Tuning a minibinder against SulA

The target was the cell division inhibitor SulA, from the Terrabacteria group.

Target sequence: MLTVRVETEIDATAERCFDLARSQRAHVQSAVATQERIVSGPAHDLLEPGDEVTFEARHLGKTQQLVARIVEMDRPRSFVDEQVNGAFRTLRHVHRFEGIENGTRMVDELMLEAPFGVAGRIAERLFLGGYMKRFLRSRARHLKRMAESGSGLP

Starting minibinder: DLEEVFKEYDLNEKEKKILKKAVKLKEENGDDDDDNFEVDKDAAKAFLAVFGKKNDKFYFFFYYFFFFD

A model of the two together, with the target as the first chain:
């Protein structure tokens, strides 16, 4: 099992950061660089416990999907989502938001298991840790920009 | 770990050499894996070169890797 942790300091309230992190509209704005999009999700913008969202990305001429579900939430301190269906054997993402003197410390912890037995263990060792950390950092930077810009919060 | 992979997937000498080289390079550069995107990208290519022909599902690992800026 591979664990990745990224911390980001954001000049905005914990409530604002929390709601941006669970916003379907905010995710769409941040996904341009990754060519991801939301294919399916609840009609309400802010995800709640039990909600499932289907993300889709295209690569190598094939469409790939990830179904994630919100499994825990304690607003504005934390929420957790997990893969229901997708590329990994298991995937769990813990989002934490701690108030600090001049804003919020956002912590993203991602826990994953690659599929394919021993070959998956090699992938985890060789590149998945760095890749997922860069992925989380990129998403955190986009969220930080949105939070600090004061743009249309949910 | 490598020896189990070599046996399970019946890797030829070229494939073994590719994987051994990728693991060695990663170990030599492991301290700065956050800032070594090119090393991780090269490792991902090596992995795909060995395993991609054996199972198309291994390509799932790479859509985030090759489209991430």
């Amino acid at each position: 099992m591979l664990t990745v942790r990224v911390e980001t300091e954001i000049d905005a309230t914990a409530e604002r950061c929390f709601d941006l992190a669970r916003s379907q509209r905010a995710h769409v704005q941040s996904a341009v660089a990754t060519q991801e999009r939301i294919v399916s999700g609840p009609a309400h913008d802010l995800l709640e416990p039990g909600d499932e969202v289907t993300f889709e990305a295209r690569h190598l001429g094939k469409t790939q999907q990830l179904v994630a579900r919100i499994v825990e939430m304690d607003r504005p301190r934390s929420f957790v989502d997990e893969q229901v269906n997708g590329a990994f054997r298991t995937l769990r993402h813990v989002h934490r938001f701690e108030g600090i003197e001049n804003g919020t410390r956002m912590v993203d912890e991602l826990m994953l298991e690659a599929p394919f037995g021993v070959a998956g263990r090699i992938a985890e060792r060789l590149f998945l840790g760095g890749y997922m950390k860069r992925f989380l950092r990129s998403r955190a930077r986009h969220l930080k920009r949105m939070a600090e810009s004061g743009s249309g919060l949910p | 770990d490598l020896e189990e992979v070599f046996k399970e997937y019946d890797l030829n000498e070229k494939e073994k050499k590719i994987l051994k080289k990728a693991v060695k390079l990663k170990e030599e550069n492991g301290d700065d894996d956050d800032d070594n995107f090119e090393v991780d990208k090269d490792a991902a290519k090596a992995f795909l070169a060995v395993f991609g022909k054996k199972n198309d599902k291994f390509y799932f690992f790479f859509y985030y890797f090759f489209f991430f800026d």

All structures and binding outcomes here were predicted by computer, not measured in an experiment.

The first mutant carried D40L, in the binder's third helix, where the aspartate had touched the target's F127 and formed a salt bridge with its R134. The call was that predicted binding went up, and this became the current lead. Leucine gave up the salt bridge but lay against the target's F127, G130 and Y131. That largely nonpolar patch probably suited a hydrocarbon better than a charge.

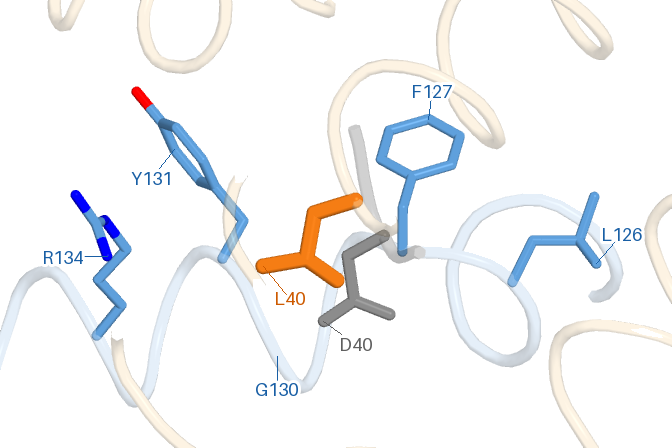
D40L near the target's F127, G130, Y131 and R134, with the old side chain gray, the new one orange and target residues blue. Throughout, dashed lines are the polar contacts of just the one model drawn; the text goes by what most predictions agree on, which may be fewer bonds.

Next came F60Y and Y64W, in the fourth helix. F60 had rested on the target's K62 and Q64, while Y64 grazed its L66, F88 and Y131. The modelled complex was about as tight as with the current lead, which stayed. Y60 kept only the target's K62 and W64 found no lasting partner, so the larger side chains seemed to add nothing.

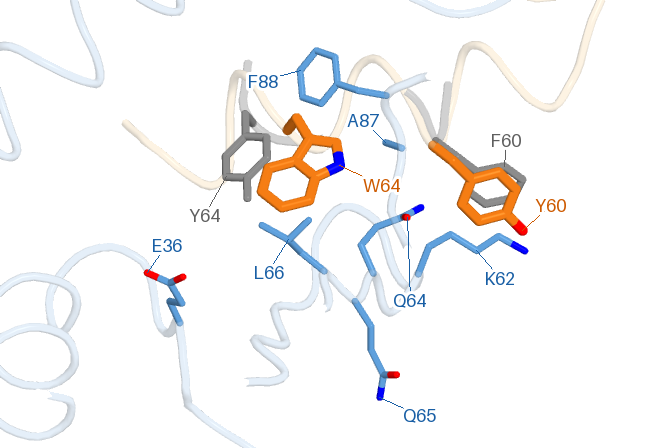
F60Y and Y64W with the target's K62, Q64, L66 and F88.

F68N changed a residue in the binder's tail that had leaned on the target's F135. Predicted binding moved downward, and the substitution was dropped. The mutant could not be placed reliably on the target. A small polar amide was presumably a poor replacement for ring-to-ring contact.

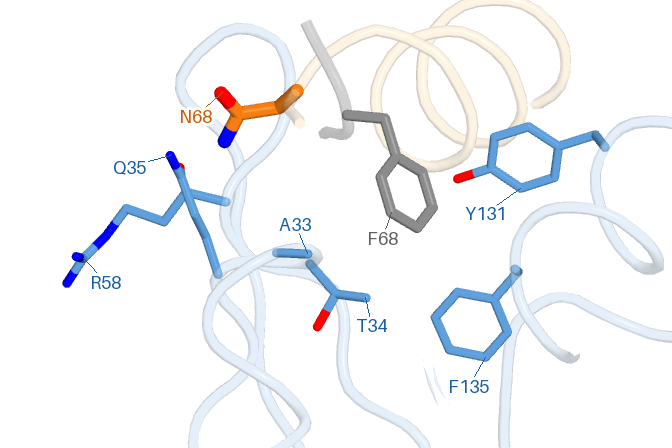
F68N laid onto the earlier design's pose, near the target's T34, Y131 and F135.

Y64M and F68W followed, replacing the binder's light contact with the target's L66, F88 and Y131, and its ring against F135. Computed binding held steady, so neither was kept. M64 reached the target's H59 and Q64, but W68 had no consistent contact, and the binder's F61 lost the target's A114 and F116. Gains and losses may have cancelled.

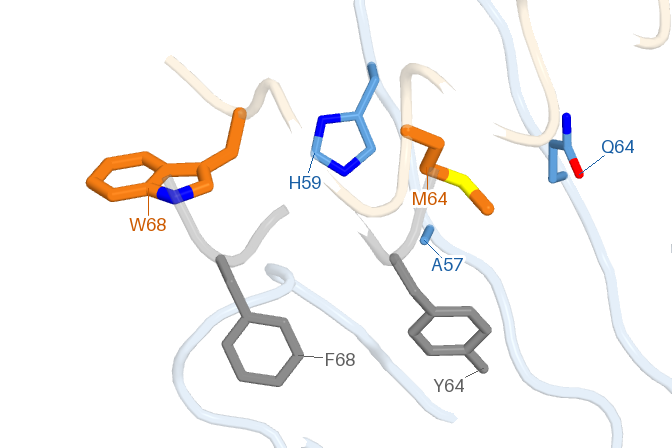
Y64M and F68W by the target's A57, H59 and Q64, with the old binder laid onto the new pose.

Another mutant combined K26Q in the second helix with D32Y and D34Y in the following loop. K26 had lain against the target's L126, D32 had no regular partner, and D34 brushed the target's R134. Given these substitutions, the mutant was expected to fall short of the current lead and was set aside. Its pose was uncertain. Removing acids near the target's basic K133, R134 and R137 may have hurt, though no substitution was tested alone.

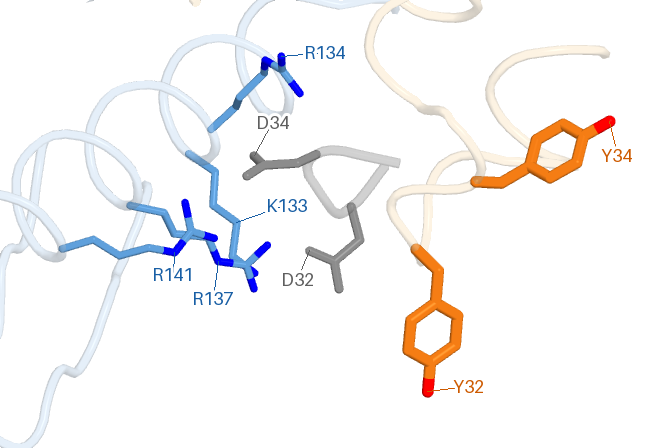
D32Y and D34Y laid onto the earlier design's pose, near the target's K133, R134 and R137.

D1F was then paired with F60Y. The binder's D1 had just reached the target's R125, and F60 had met its K62 and Q64. The call was a steep fall in predicted binding, and both were discarded. No dependable pose emerged. Since F60Y had been tolerated in another pairing, suspicion fell on D1F, which put a greasy ring where an acid had faced arginine.

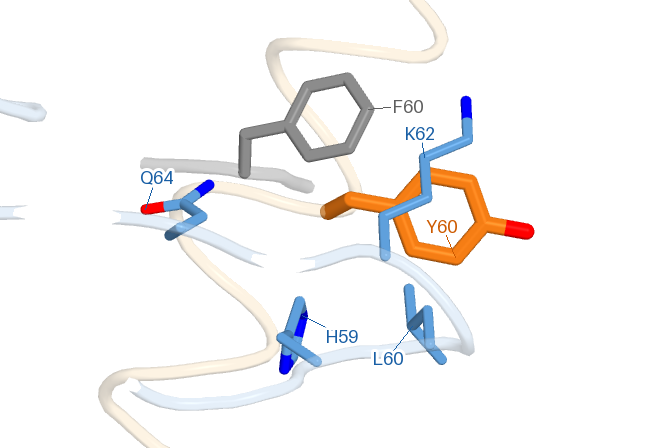
F60Y laid onto the earlier design's pose, beside the target's H59, L60, K62 and Q64.

A43T and F65I came next. In the third helix, A43 had touched the target's L126 and F127; in the fourth, F65 had sat against its Y131 with a backbone hydrogen bond. The complex was predicted to be about as tight as before, leaving the current lead in place. T43 hydrogen-bonded to the backbone of the target's L126, while I65 contacted L128 and Y131 without the old bond, possibly an even trade.

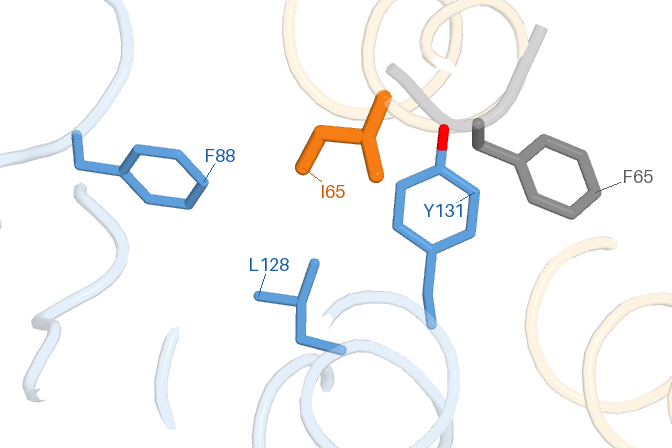
F65I among the target's F88, L128 and Y131.

D1E and F58I altered the acid that skimmed the target's R125 and a fourth-helix ring that covered its F116 and A119. Predicted binding moved upward, and both joined the current lead. E1 had no stable contact in this model, and I58 kept only the target's F116. The binder's F62 gained F116 and its Y64 gained the target's A57, though other contacts disappeared, including Y9's hydrogen bond to the target's backbone. The smaller isoleucine may have let its neighbors settle, but neither substitution could be credited separately.

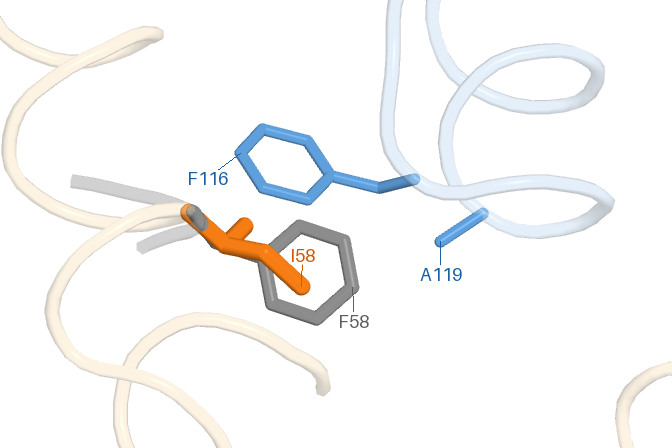
F58I beside the target's F116 and A119.

The next mutant carried V5A, Y64F and F66M. In the first helix, V5 had touched the target's V118 and I122; in the fourth, Y64 had met its A57, and F66 its Y131. Computed binding improved, and all three were carried forward. A5 retained the target's V118, F64 added H59, and M66 only grazed Y131. The binder's F51 now reached the target's I122, and its E4 formed a salt bridge with R121. Trimming the valine perhaps made room for these, although the cause was not isolated.

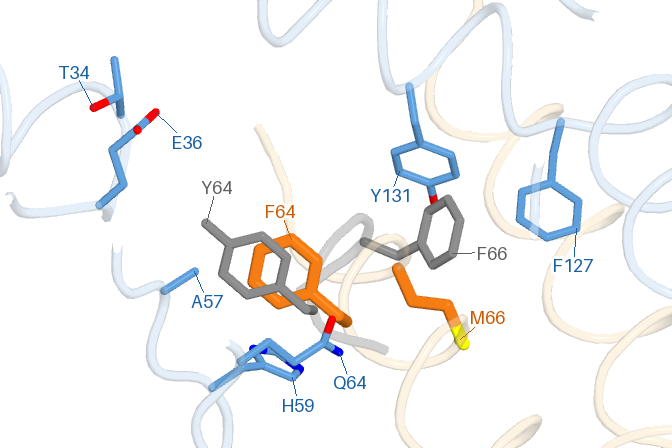
Y64F and F66M with the target's A57, H59 and Y131.

F65Y and F67L changed two fourth-helix rings. F65 had by now nestled among the target's F88, L128 and M132, and F67 lay on its H59. With this pair, the mutant was expected to bind less well than the current lead, and it was dropped. L67 kept its partner, but Y65 left the pocket and merely brushed the target's Y131. A hydroxyl was likely unwelcome in so nonpolar a site.

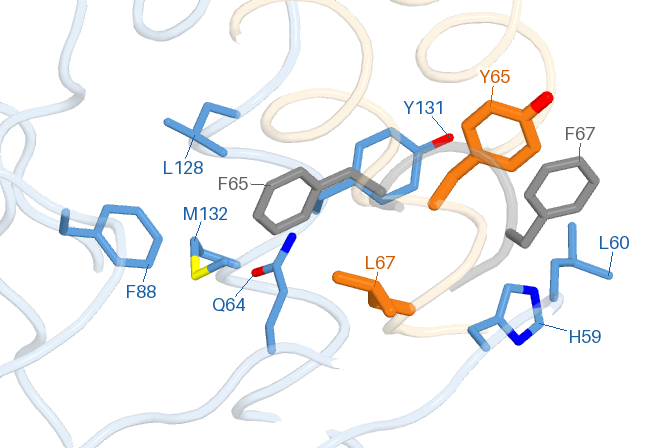
F65Y and F67L with the target's H59, F88, L128, Y131 and M132.

Then came L2N and F61E. L2, in the first helix, had only skimmed the target's I122, whereas F61, in the fourth, was surrounded by its A87, F88, P115 and F116. The call was a large drop in predicted binding, so neither stayed. N2 still skimmed the same residue. E61 hydrogen-bonded to the target's Q64 and, of its old partners, kept only F116. Trading a pocket-filling ring for a charge was the likelier cause.

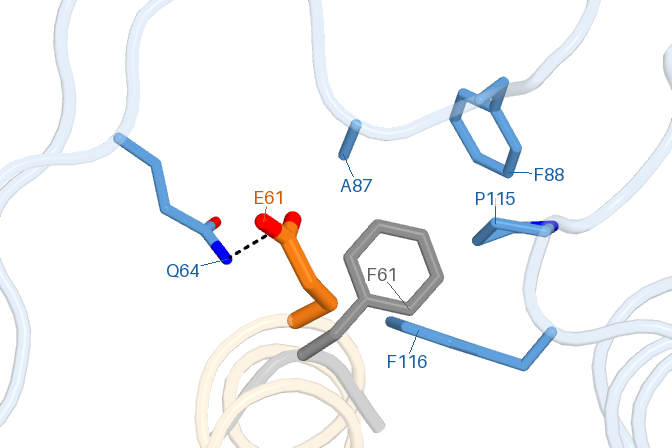
F61E with the target's Q64, A87, F88, P115 and F116.

E4R and A44S were tried together. The binder's E4 had touched the target's V118 and paired with its R121, and A44 had sat against its F127. The modelled complex was roughly as tight as the current lead's, and both were left behind. R4 lost the salt bridge, while S44 kept the target's F127 and added a hydrogen bond to Y131, which may have compensated.

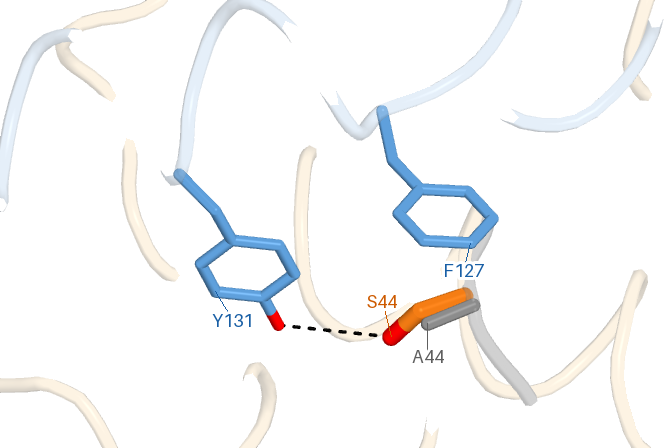
A44S next to the target's F127 and Y131.

A43T returned, this time with Y63S in the fourth helix. A43 had contacted the target's L126, and Y63 had made glancing contact with its H59 and L60. The predicted direction was upward, and this mutant became the current lead. T43 again bonded to the backbone of the target's L126. S63 hydrogen-bonded to the target's H59, as did the backbone of the binder's F64. Serine may have allowed a closer approach than bulky tyrosine, but the credit could not be divided between the substitutions.

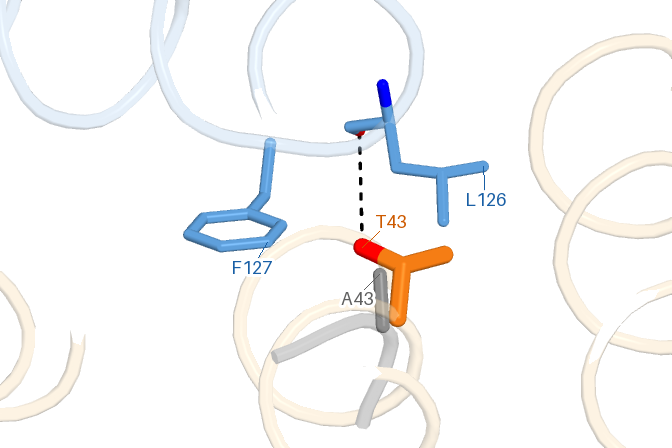
A43T against the target's L126 and F127.

F64Y restored a hydroxyl to the binder ring that lay on the target's A57 and H59, with a backbone hydrogen bond to the latter. Computed binding was essentially unchanged, and phenylalanine stayed. Tyrosine made the same contacts, suggesting that the hydroxyl mattered little here.

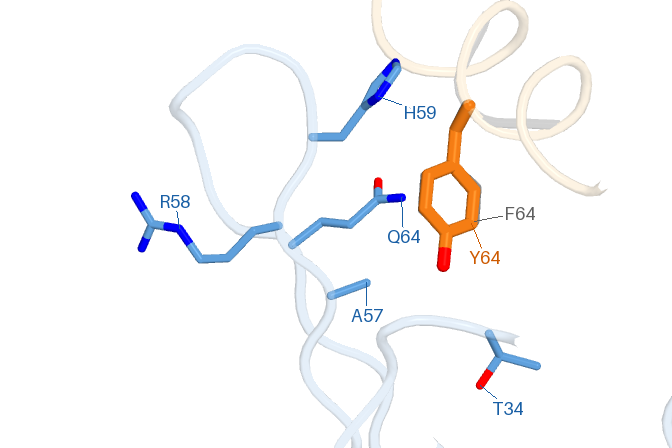
F64Y beside the target's A57 and H59.

F62W enlarged a fourth-helix ring seated among the target's A114, F116, A123 and F127. Given this substitution, the mutant was expected to trail the current lead, and it was not kept. Tryptophan additionally reached the target's P115 and L128, but the binder's F65 lost the target's F88, and its M66 lost Y131. The extra bulk probably displaced those neighbors.

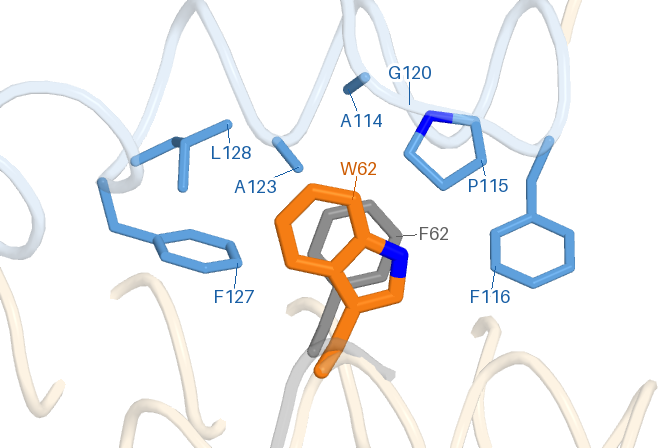
F62W among the target's A114, P115, F116, A123, F127 and L128.

N55D changed a binder loop residue that had no lasting contact with the target. The call was flat for predicted binding, and the current lead stood. Aspartate found no partner either, presumably lying too far away to matter.

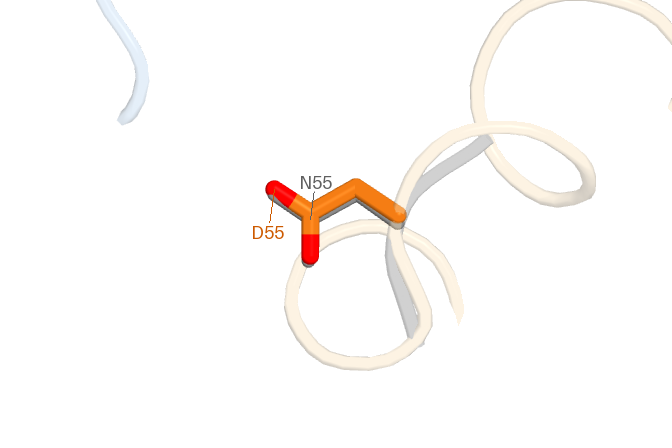
N55D, with no target residue close enough to be drawn.

The best design overall carried D1E, V5A, D40L, A43T, F58I, Y63S, Y64F and F66M. It was predicted to bind far better than the starting design, with a confidently modelled interface.

Final sequence: ELEEAFKEYDLNEKEKKILKKAVKLKEENGDDDDDNFEVLKDTAKAFLAVFGKKNDKIYFFFSFFMFFD

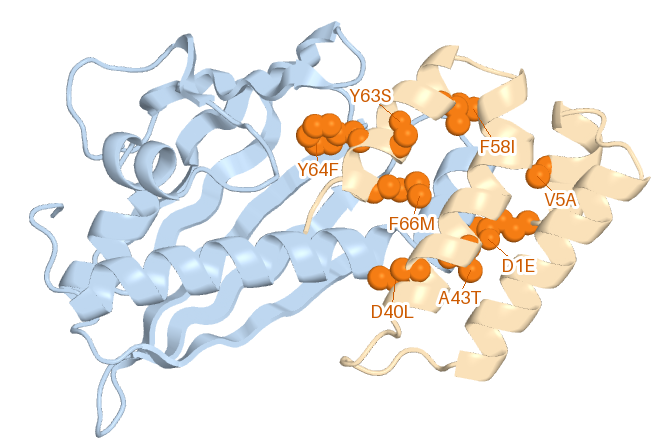
The final complex, with the target pale blue, the binder pale orange and side chains that differ from the start as orange spheres.

The predictions favored a nonpolar core against the target's surface from A114 to F135, together with its F88. The binder's F47, F61, F62 and F65 filled that surface, with leucine at 40, isoleucine at 58 and a ring at 68 alongside. Around the core, the favored design used small hydrogen-bonding side chains, T43 for the target's L126 backbone and S63 for its H59, and either phenylalanine or tyrosine served at 64. The binder's acidic E1, E4, E27 and D33 faced the target's R121, R125 and K133, although E4 appeared replaceable.

The predictions argued against tryptophan at binder position 62 and asparagine at 68. Less certainly, because these came with other substitutions, they disfavored a charge at 61, a hydroxyl at 65, and rings in place of the acids at 1, 32 and 34.